# Reading a minibinder interface, edit by edit

The target was a protein with an organic solvent tolerance-like N-terminal domain, from unclassified Gammaproteobacteria.

Target sequence: MRFNSSVTTRVAMSQFNQVKTKLALGLISLGALSFFISSHGAENLPVDWNLDGELSVTIEDDRRIVNMADNVRVTQGSLLITGDTAVFEYTIDTEELIRITMHGTPVEYQQQLDGDEGNVTGNSDTLILYSDELTAESIVEMIGNAFIQSPTSTMKCATITYVTERDLIREAEGPCEGALSSAPGQ

Starting 65-residue minibinder: MEARFSLGEGIRLENLEQTEDIIKFIVKDEDDNEAILTLYKDGTVEFEEDGDIKDLTITVEDDEN

Modelled complex:
């Protein structure tokens, strides 16, 4: 599944991505037409959010902090994250989304795997979503009673660090319990 | 067949290798003892210990039919 930093860029697109995308599309659309073809069927949607409570904005340390309360939903293509509260951090200059931190009882996570391979679901007390600065891959840190489940495996740990594009648990910290089974869907 | 494992508090997993058939973790405790846990897609599990990691339990269960 690929909707990582490029989708994060689309969240920031309301202002600076529109300007840079216009310049890049003018030049790159001649050279990178495959992206536009995939975008018609691709899930290159921006990050969307909904909440039932209050939203407040503060500025700290060159960042714009958006605090969200009560039944917060965050979506990005097939990715859905729900929780009680969320904090979105943006750069002030470029208004680029840096990080989303969610708290819940629990925070719930799901995404669809490619094709008919089913879904990945998970939950934790806190979930942090960001792009890795070196790889640009979307990283999900699940902290506190972390649980992730695929069609063939489960893992429950104190923390889990998950790479969404690769469907891969990069790190985890105990106590943990996990299970793998034969690939029953073959 | 289902492979299960359990890790205690203070134990950390790091992804060492992942292919279409294998997931391999380095398991570390607080004293830097290491083990390698290899999970195969067919549900088998291999475990290689380079120290005395006491909070790791591995079990293999057949289907309950």
């Amino acid at each position: 599944m690929r909707f990582n930093s490029s989708v994060t860029t689309r969240v920031a697109m309301s202002q600076f991505n529109q300007v840079k995308t216009k310049l890049a599309l003018g030049l790159i659309s001649l050279g990178a037409l495959s992206f536009f073809i995939s975008s018609h069927g691709a899930e290159n949607l921006p990050v969307d959010w909904n909440l039932d409570g209050e939203l407040s904005v503060t500025i700290e340390d060159d960042r714009r902090i958006v605090n969200m309360a009560d039944n917060v939903r965050v979506t990005q293509g097939s990715l859905l994250i729900t929780g009680d509260t969320a904090v979105f951090e943006y750069t002030i200059d470029t208004e680029e989304l840096i990080r989303i931190t969610m708290h819940g009882t629990p925070v719930e996570y799901q995404q669809q795997l490619d094709g008919d391979e089913g879904n990945v679901t998970g939950n934790s007390d806190t979930l942090i979503l960001y792009s890795d600065e070196l790889t640009a891959e979307s990283i999900v840190e699940m902290i506190g009673n972390a649980f992730i489940q695929s069609p063939t495996s489960t893992m429950k740990c104190a923390t889990i660090t998950y790479v969404t594009e690769r469907d891969l648990i990069r790190e985890a910290e105990g106590p943990c319990e996990g299970a793998l089974s034969s690939a029953p869907g073959q | 067949m289902e492979a299960r494992f359990s890790l205690g508090e203070g134990i950390r997993l790091e992804n060492l290798e992942q292919t279409e058939d294998i997931i391999k973790f380095i398991v570390k405790d607080e004293d830097d003892n290491e083990a390698i846990l290899t999970l195969y897609k067919d549900g088998t599990v291999e475990f290689e210990e380079d120290g005395d990691i006491k909070d790791l339990t591995i079990t293999v269960e057949d289907d309950e039919n």

All structures and outcomes here are model-based predictions, untested by experiment.

The binder's first two strands paired with target strands through backbone hydrogen bonds: Ala3 to target Leu180, Phe5 to Gly178, Leu7 to Cys176, Leu13 to Ala172 and Asn15 to Arg170. Binder Phe5 and Phe25 rested on target Met155, and binder Leu39 on target Leu180.

Each mutant was compared with the baseline, the best design up to that point. Edited residues always belong to the binder.

## 1. Gly10 to Tyr

This mutant was level with the baseline by the score and was not kept. The pose shifted, but the tyrosine, like the loop glycine it replaced, only grazed target Gly174.

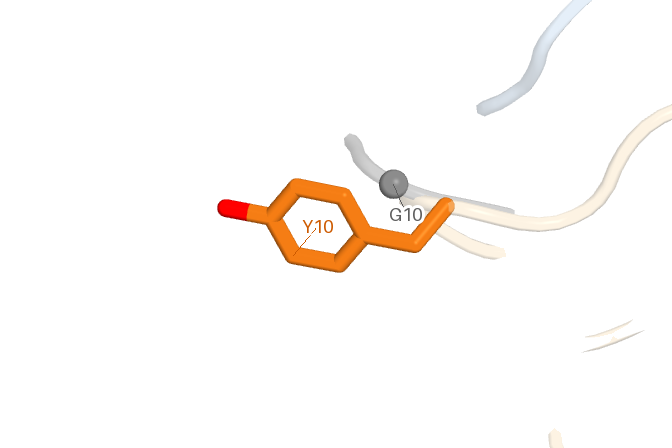
Gly10 to Tyr, with the old residue gray and the new one orange; target residues, blue in these close-ups, are too distant to appear. These views use one predicted model apiece and draw its polar contacts as dashes; the text counts only contacts that most of the models share.

## 2. Phe5 to Lys and Glu9 to Arg

The pair was far inferior by the score, and no reliable pose emerged. Phe5 had lain against target Met155 and Gly178, and Glu9 against target Pro175. Replacing a ring with a charge on that nonpolar surface was probably costly, though the edits were not separated.

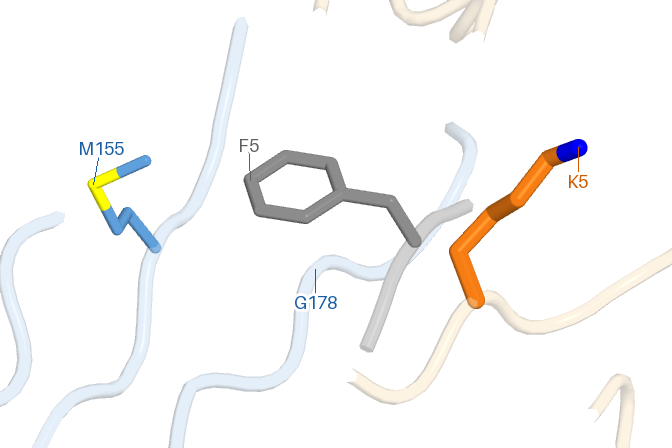
Phe5 to Lys beside target Met155 and Gly178.

## 3. Leu7 to Lys

By the score, this mutant was inferior, and its placement was uncertain. Leu7 had both packed against target Cys176 and bonded to its backbone. Lysine can make the same backbone bond, so the likely problem was a charged side chain in a hydrophobic spot.

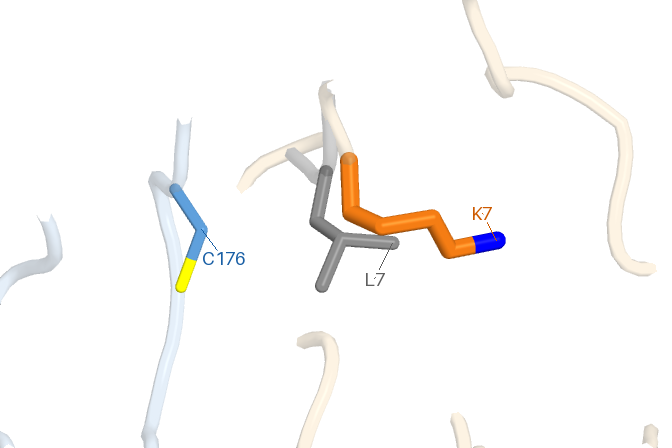
Leu7 to Lys, overlaid on the earlier pose, beside target Cys176.

## 4. Glu14 to Ile

The mutant proved superior by the score and became the baseline. Glu14 had only brushed target Arg170 and Glu171, whereas isoleucine packed against Glu171. The pose shifted: binder Arg12 formed a salt bridge with Glu171, and binder Phe5 and Leu16 reached target Leu180, although binder Asn15 lost several contacts. Isoleucine suits strands, and removing an acid near Glu171 may also have eased repulsion.

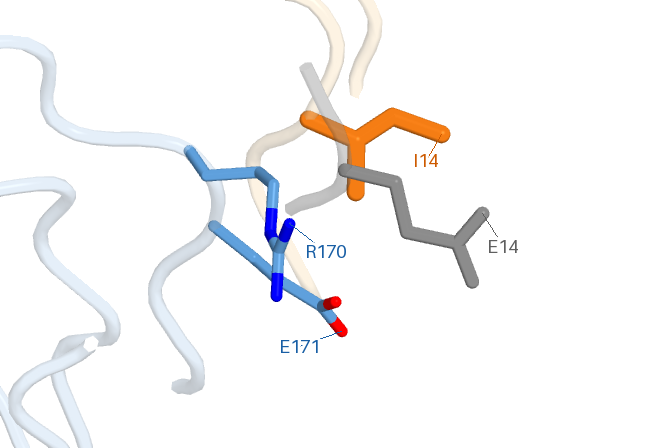
Glu14 to Ile beside target Arg170 and Glu171.

## 5. Ser6 to Pro and Arg12 to Leu

These edits gave a far inferior score and no dependable pose. Ser6 had made little contact, but proline lacks an amide hydrogen and disrupts strands. Leucine could not reproduce Arg12's salt bridge to target Glu171. Either change could explain the loss.

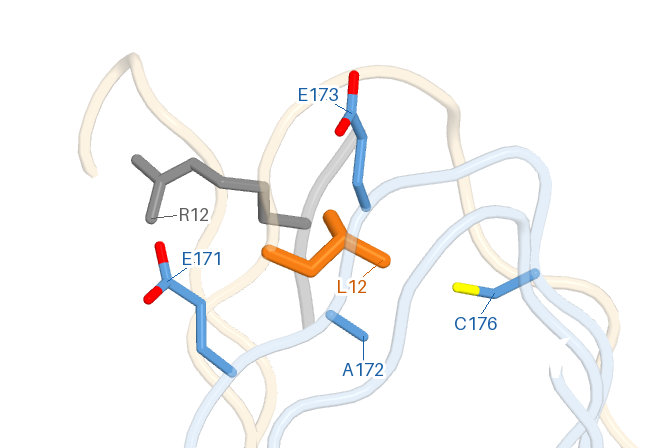
Arg12 to Leu beside target Glu171, Ala172, Glu173 and Cys176.

## 6. Glu64 to Asn

The score was essentially unchanged, and the baseline stayed. Neither residue at this loop position near the chain's end had lasting contact with the target.

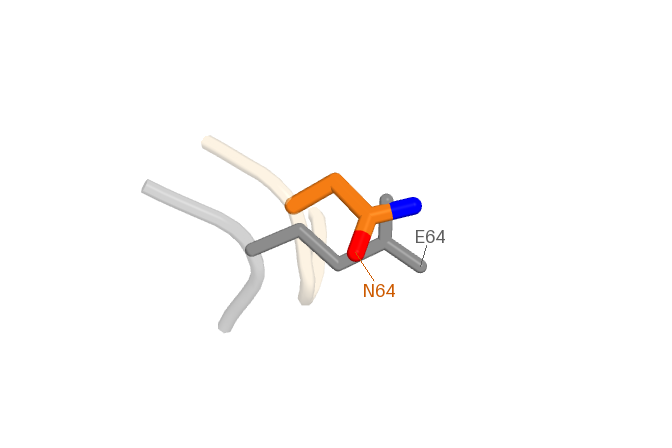
Glu64 to Asn, with no target residue near enough to draw.

## 7. Thr19 to Ser

This mutant was comparable by the score and was set aside. Both loop residues bonded to target Ala183 backbone to backbone, which needs no particular side chain. Binder Gln18 lost its packing against target Leu180 at no evident cost.

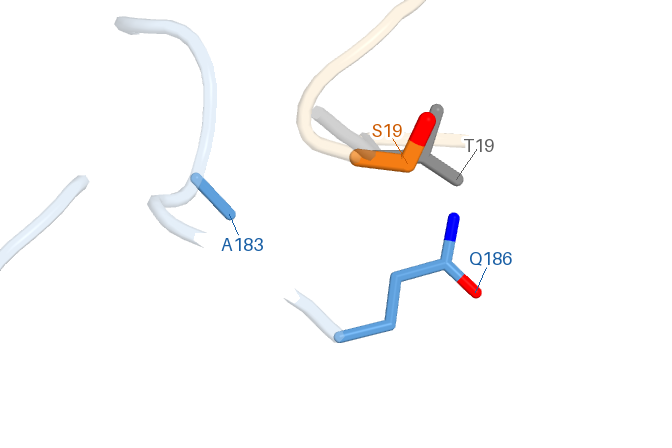
Thr19 to Ser near target Ala183 and Gln186, with the old binder overlaid on the new pose.

## 8. Glu9 to Ala and Gln18 to Phe

Together these were inferior by the score. In the baseline, Gln18 hydrogen-bonded to target Ser153 and the backbones of Thr152 and Ser181. In a shifted pose, phenylalanine packed against target Thr152 and Leu180 but could not supply those bonds. Alanine also gave up most of Glu9's contact with target Pro175, so both edits may have contributed.

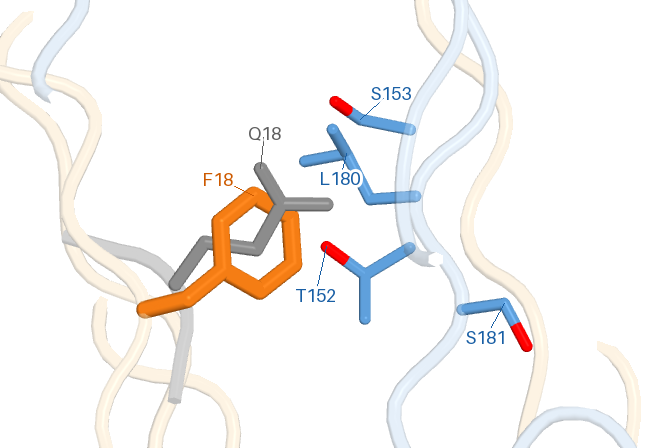
Gln18 to Phe near target Thr152, Ser153, Leu180 and Ser181, with the old binder overlaid on the new pose.

## 9. Ala3 to Asp and Ile23 to Phe

The result was far inferior by the score, with no trustworthy pose. Ala3 had paired with the backbone of target Leu180, and Ile23, in the third strand, had packed against Leu180, Ser181 and Ser182. Aspartate is a poor strand former, and phenylalanine may have crowded the site; their effects cannot be told apart.

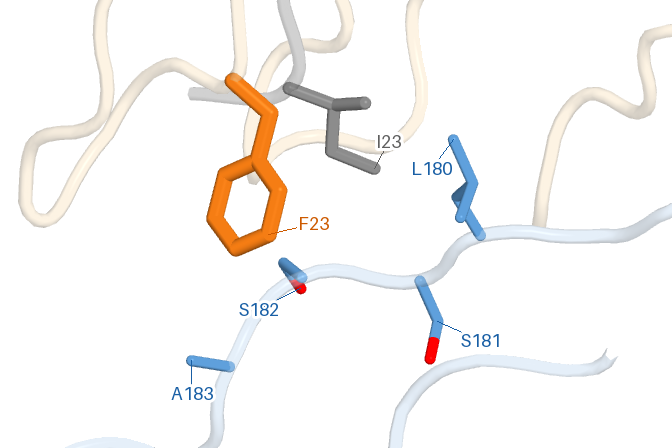
Ile23 to Phe, overlaid on the earlier pose, near target Leu180, Ser181, Ser182 and Ala183.

## 10. Ser6 to Trp and Gly10 to Thr

The score placed this mutant as inferior. Despite its size, tryptophan only skimmed target Cys176 and Glu177, as serine had, while threonine lost Gly10's faint contacts. The pose moved, adding a backbone bond from binder Leu16 to target Ile169. However, binder Ile14's packing and Gln18's bonds to target Thr152 and Ser153 disappeared, perhaps outweighing that gain.

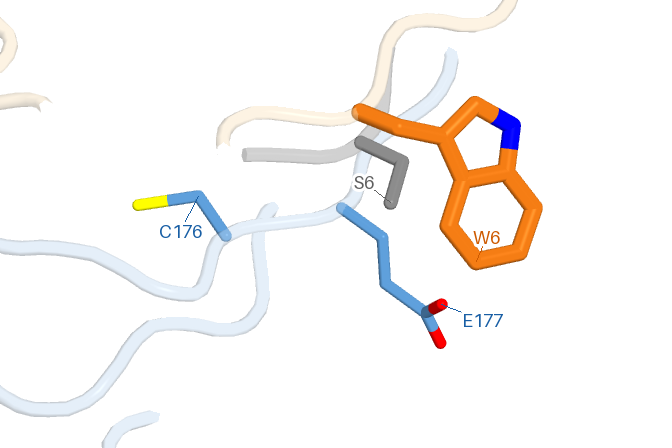
Ser6 to Trp beside target Cys176 and Glu177.

## 11. Arg4 to Gln and Phe5 to Asn

This combination was far inferior by the score and could not be placed reliably. Arg4 had rested on target Ala179, and Phe5 on target Met155, Gly178 and Leu180. Small, polar asparagine would cover that patch poorly, though glutamine may share the blame.

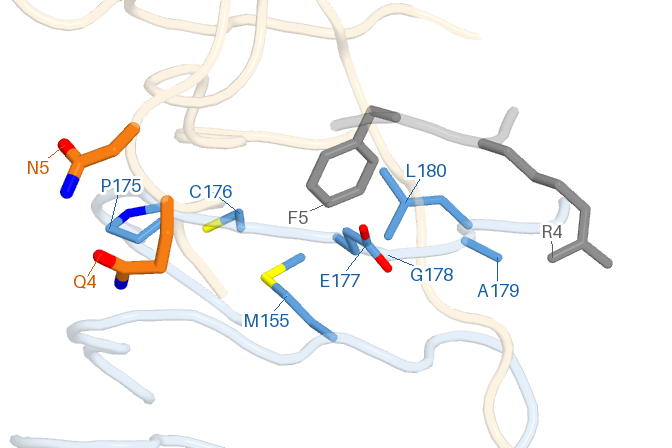
Arg4 to Gln and Phe5 to Asn, overlaid on the earlier pose, near target Met155 and the stretch from Pro175 to Leu180.

## 12. Asp52 to Thr

The score hardly moved, so the edit was dropped. Although the pose shifted, this loop position made no persistent target contact with either residue.

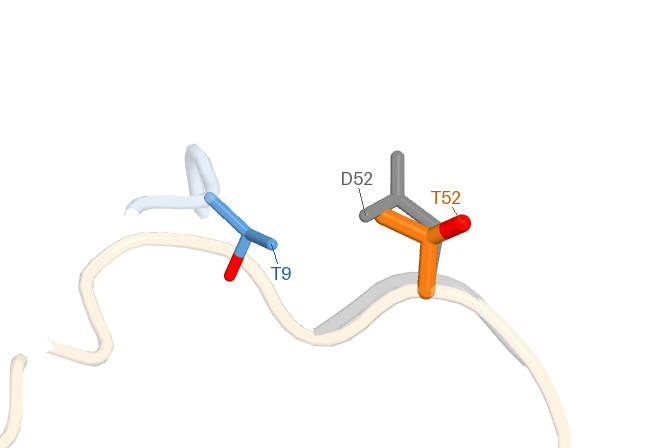
Asp52 to Thr with target Thr9, the old binder overlaid on the new pose.

## 13. Arg4 to Glu and Gln18 to Lys

By the score, the mutant was far inferior. Glutamate kept little of Arg4's contact with target Ala179. Lysine lost Gln18's hydrogen bonds and merely grazed target Thr152, Asp167 and Leu168. As the pose shifted, binder Leu16 also left target Leu180. Both edits weakened contacts, so neither can be singled out.

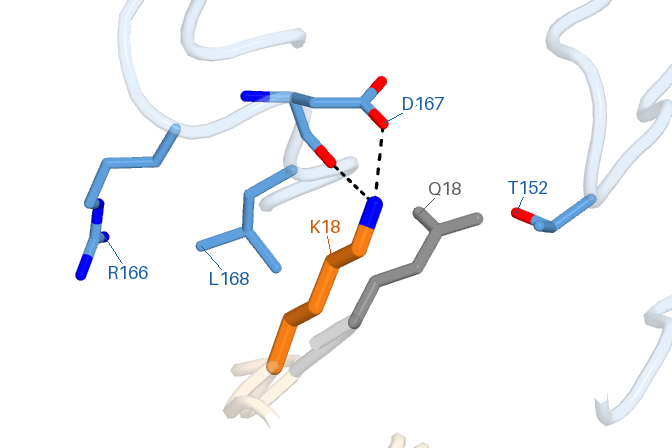
Gln18 to Lys near target Thr152, Arg166, Asp167 and Leu168, with the old binder overlaid on the new pose.

## 14. Ala3 to Val and Asp50 to His

The pair was superior by the score, and both edits entered the baseline. Valine kept the backbone bond to target Leu180, while position 50, in the fifth strand, had no steady target contact before or after. The contacts do not explain the gain, though valine's preference for strands may have helped.

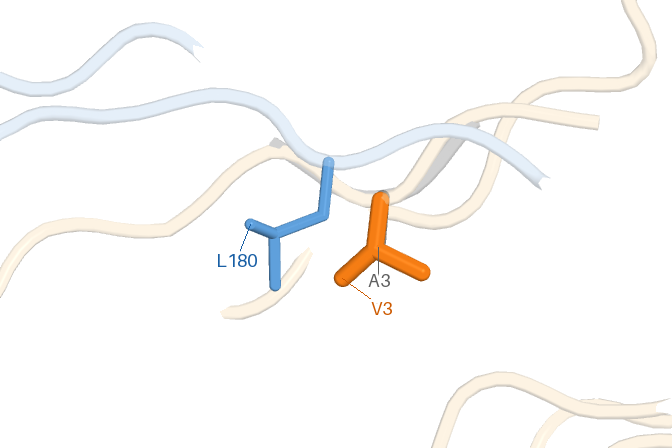
Ala3 to Val beside target Leu180.

## 15. Phe5 to Asn and Leu13 to Tyr

A far inferior score followed, without a credible pose. Phe5 had covered target Met155, Cys176, Gly178 and Leu180, and Leu13 had paired with target Ala172. Tyrosine may have been too bulky, but every mutant lacking Phe5 had fared this badly, suggesting that the ring mattered.

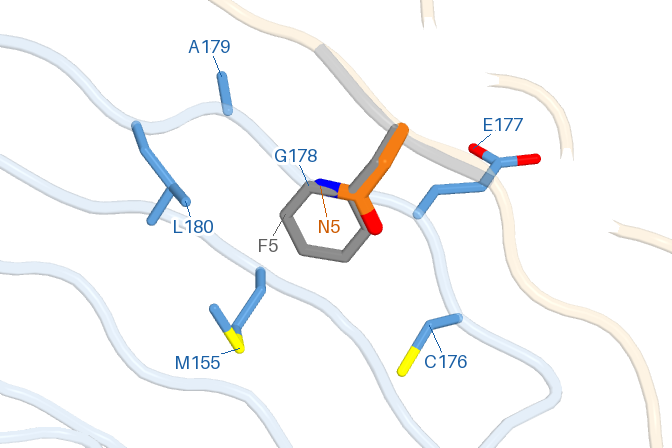
Phe5 to Asn, overlaid on the earlier pose, near target Met155 and the stretch from Cys176 to Leu180.

## 16. Leu7 to Phe and Leu56 to Phe

This mutant was superior by the score, and both edits were carried forward. Phe7 retained leucine's contacts with target Cys176 and extended to Gly174, while position 56, in the sixth strand, still made no steady target contact. In the shifted pose, binder Phe5 reached target Ala179 and Ser6 reached Glu177, while binder Glu9, Ile14 and Leu16 lost packing contacts. A broader hydrophobic face at position 7 plausibly helped, but an effect of Phe56 on the fold cannot be excluded.

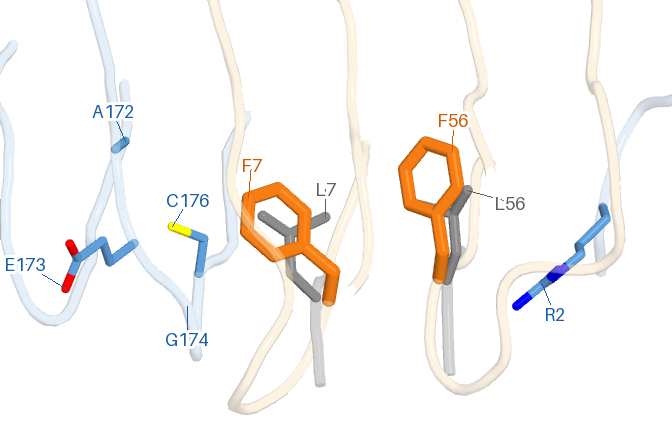
Leu7 to Phe and Leu56 to Phe with target Arg2, Ala172, Glu173, Gly174 and Cys176, the old binder overlaid on the new pose.

## 17. Leu16 to Phe and Phe47 to Leu

The mutant tied with the baseline by the score and was not adopted. Phe16 kept leucine's contacts with target Ile169 and added Ser153, Met155 and Leu180, but Leu47 lost Phe47's contact with target Phe3. The pose shifted, and gains and losses may have cancelled.

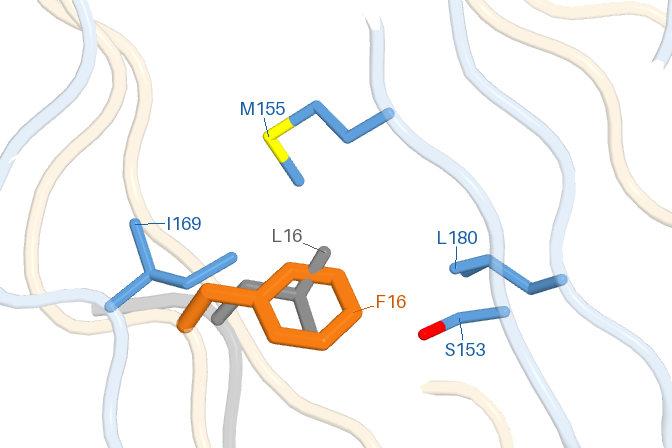
Leu16 to Phe beside target Ser153, Met155, Ile169 and Leu180.

## The best design and what the target wants

The best design was mutant 16, carrying Ala3 to Val, Leu7 to Phe, Glu14 to Ile, Asp50 to His and Leu56 to Phe. It was far superior to the start by the score, with a confidently predicted interface.

Final sequence: MEVRFSFGEGIRLINLEQTEDIIKFIVKDEDDNEAILTLYKDGTVEFEEHGDIKDFTITVEDDEN

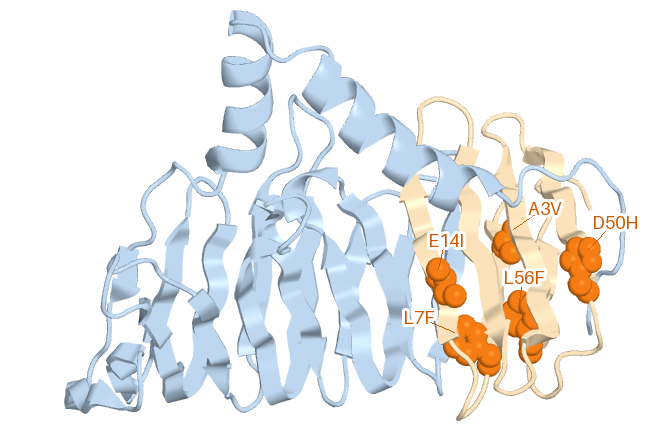
The final complex, with the target pale blue, the binder pale orange and side chains that differ from the start as orange spheres.

The predictions favor a binder whose first two strands pair with the target backbone between Ile169 and Ser182, supported by hydrophobic side chains. Binder position 5 appears to need a large nonpolar residue such as phenylalanine over target Met155 and Leu180, and position 7 leucine or phenylalanine against target Cys176. Binder Ile23, Phe25 and Leu39 complete the packing on Leu180. Strand-forming isoleucine at 14 is favored over glutamate, and valine at 3 is a reasonable choice.

The predictions also favor keeping binder Arg12 opposite target Glu171 and Gln18 bonded near target Thr152, although neither was edited alone. They argue against lysine at 7 and, from paired edits, against polar residues at 5, aspartate at 3 and proline within the first strand. Single edits at loop positions 10, 19, 52 and 64 made little predicted difference.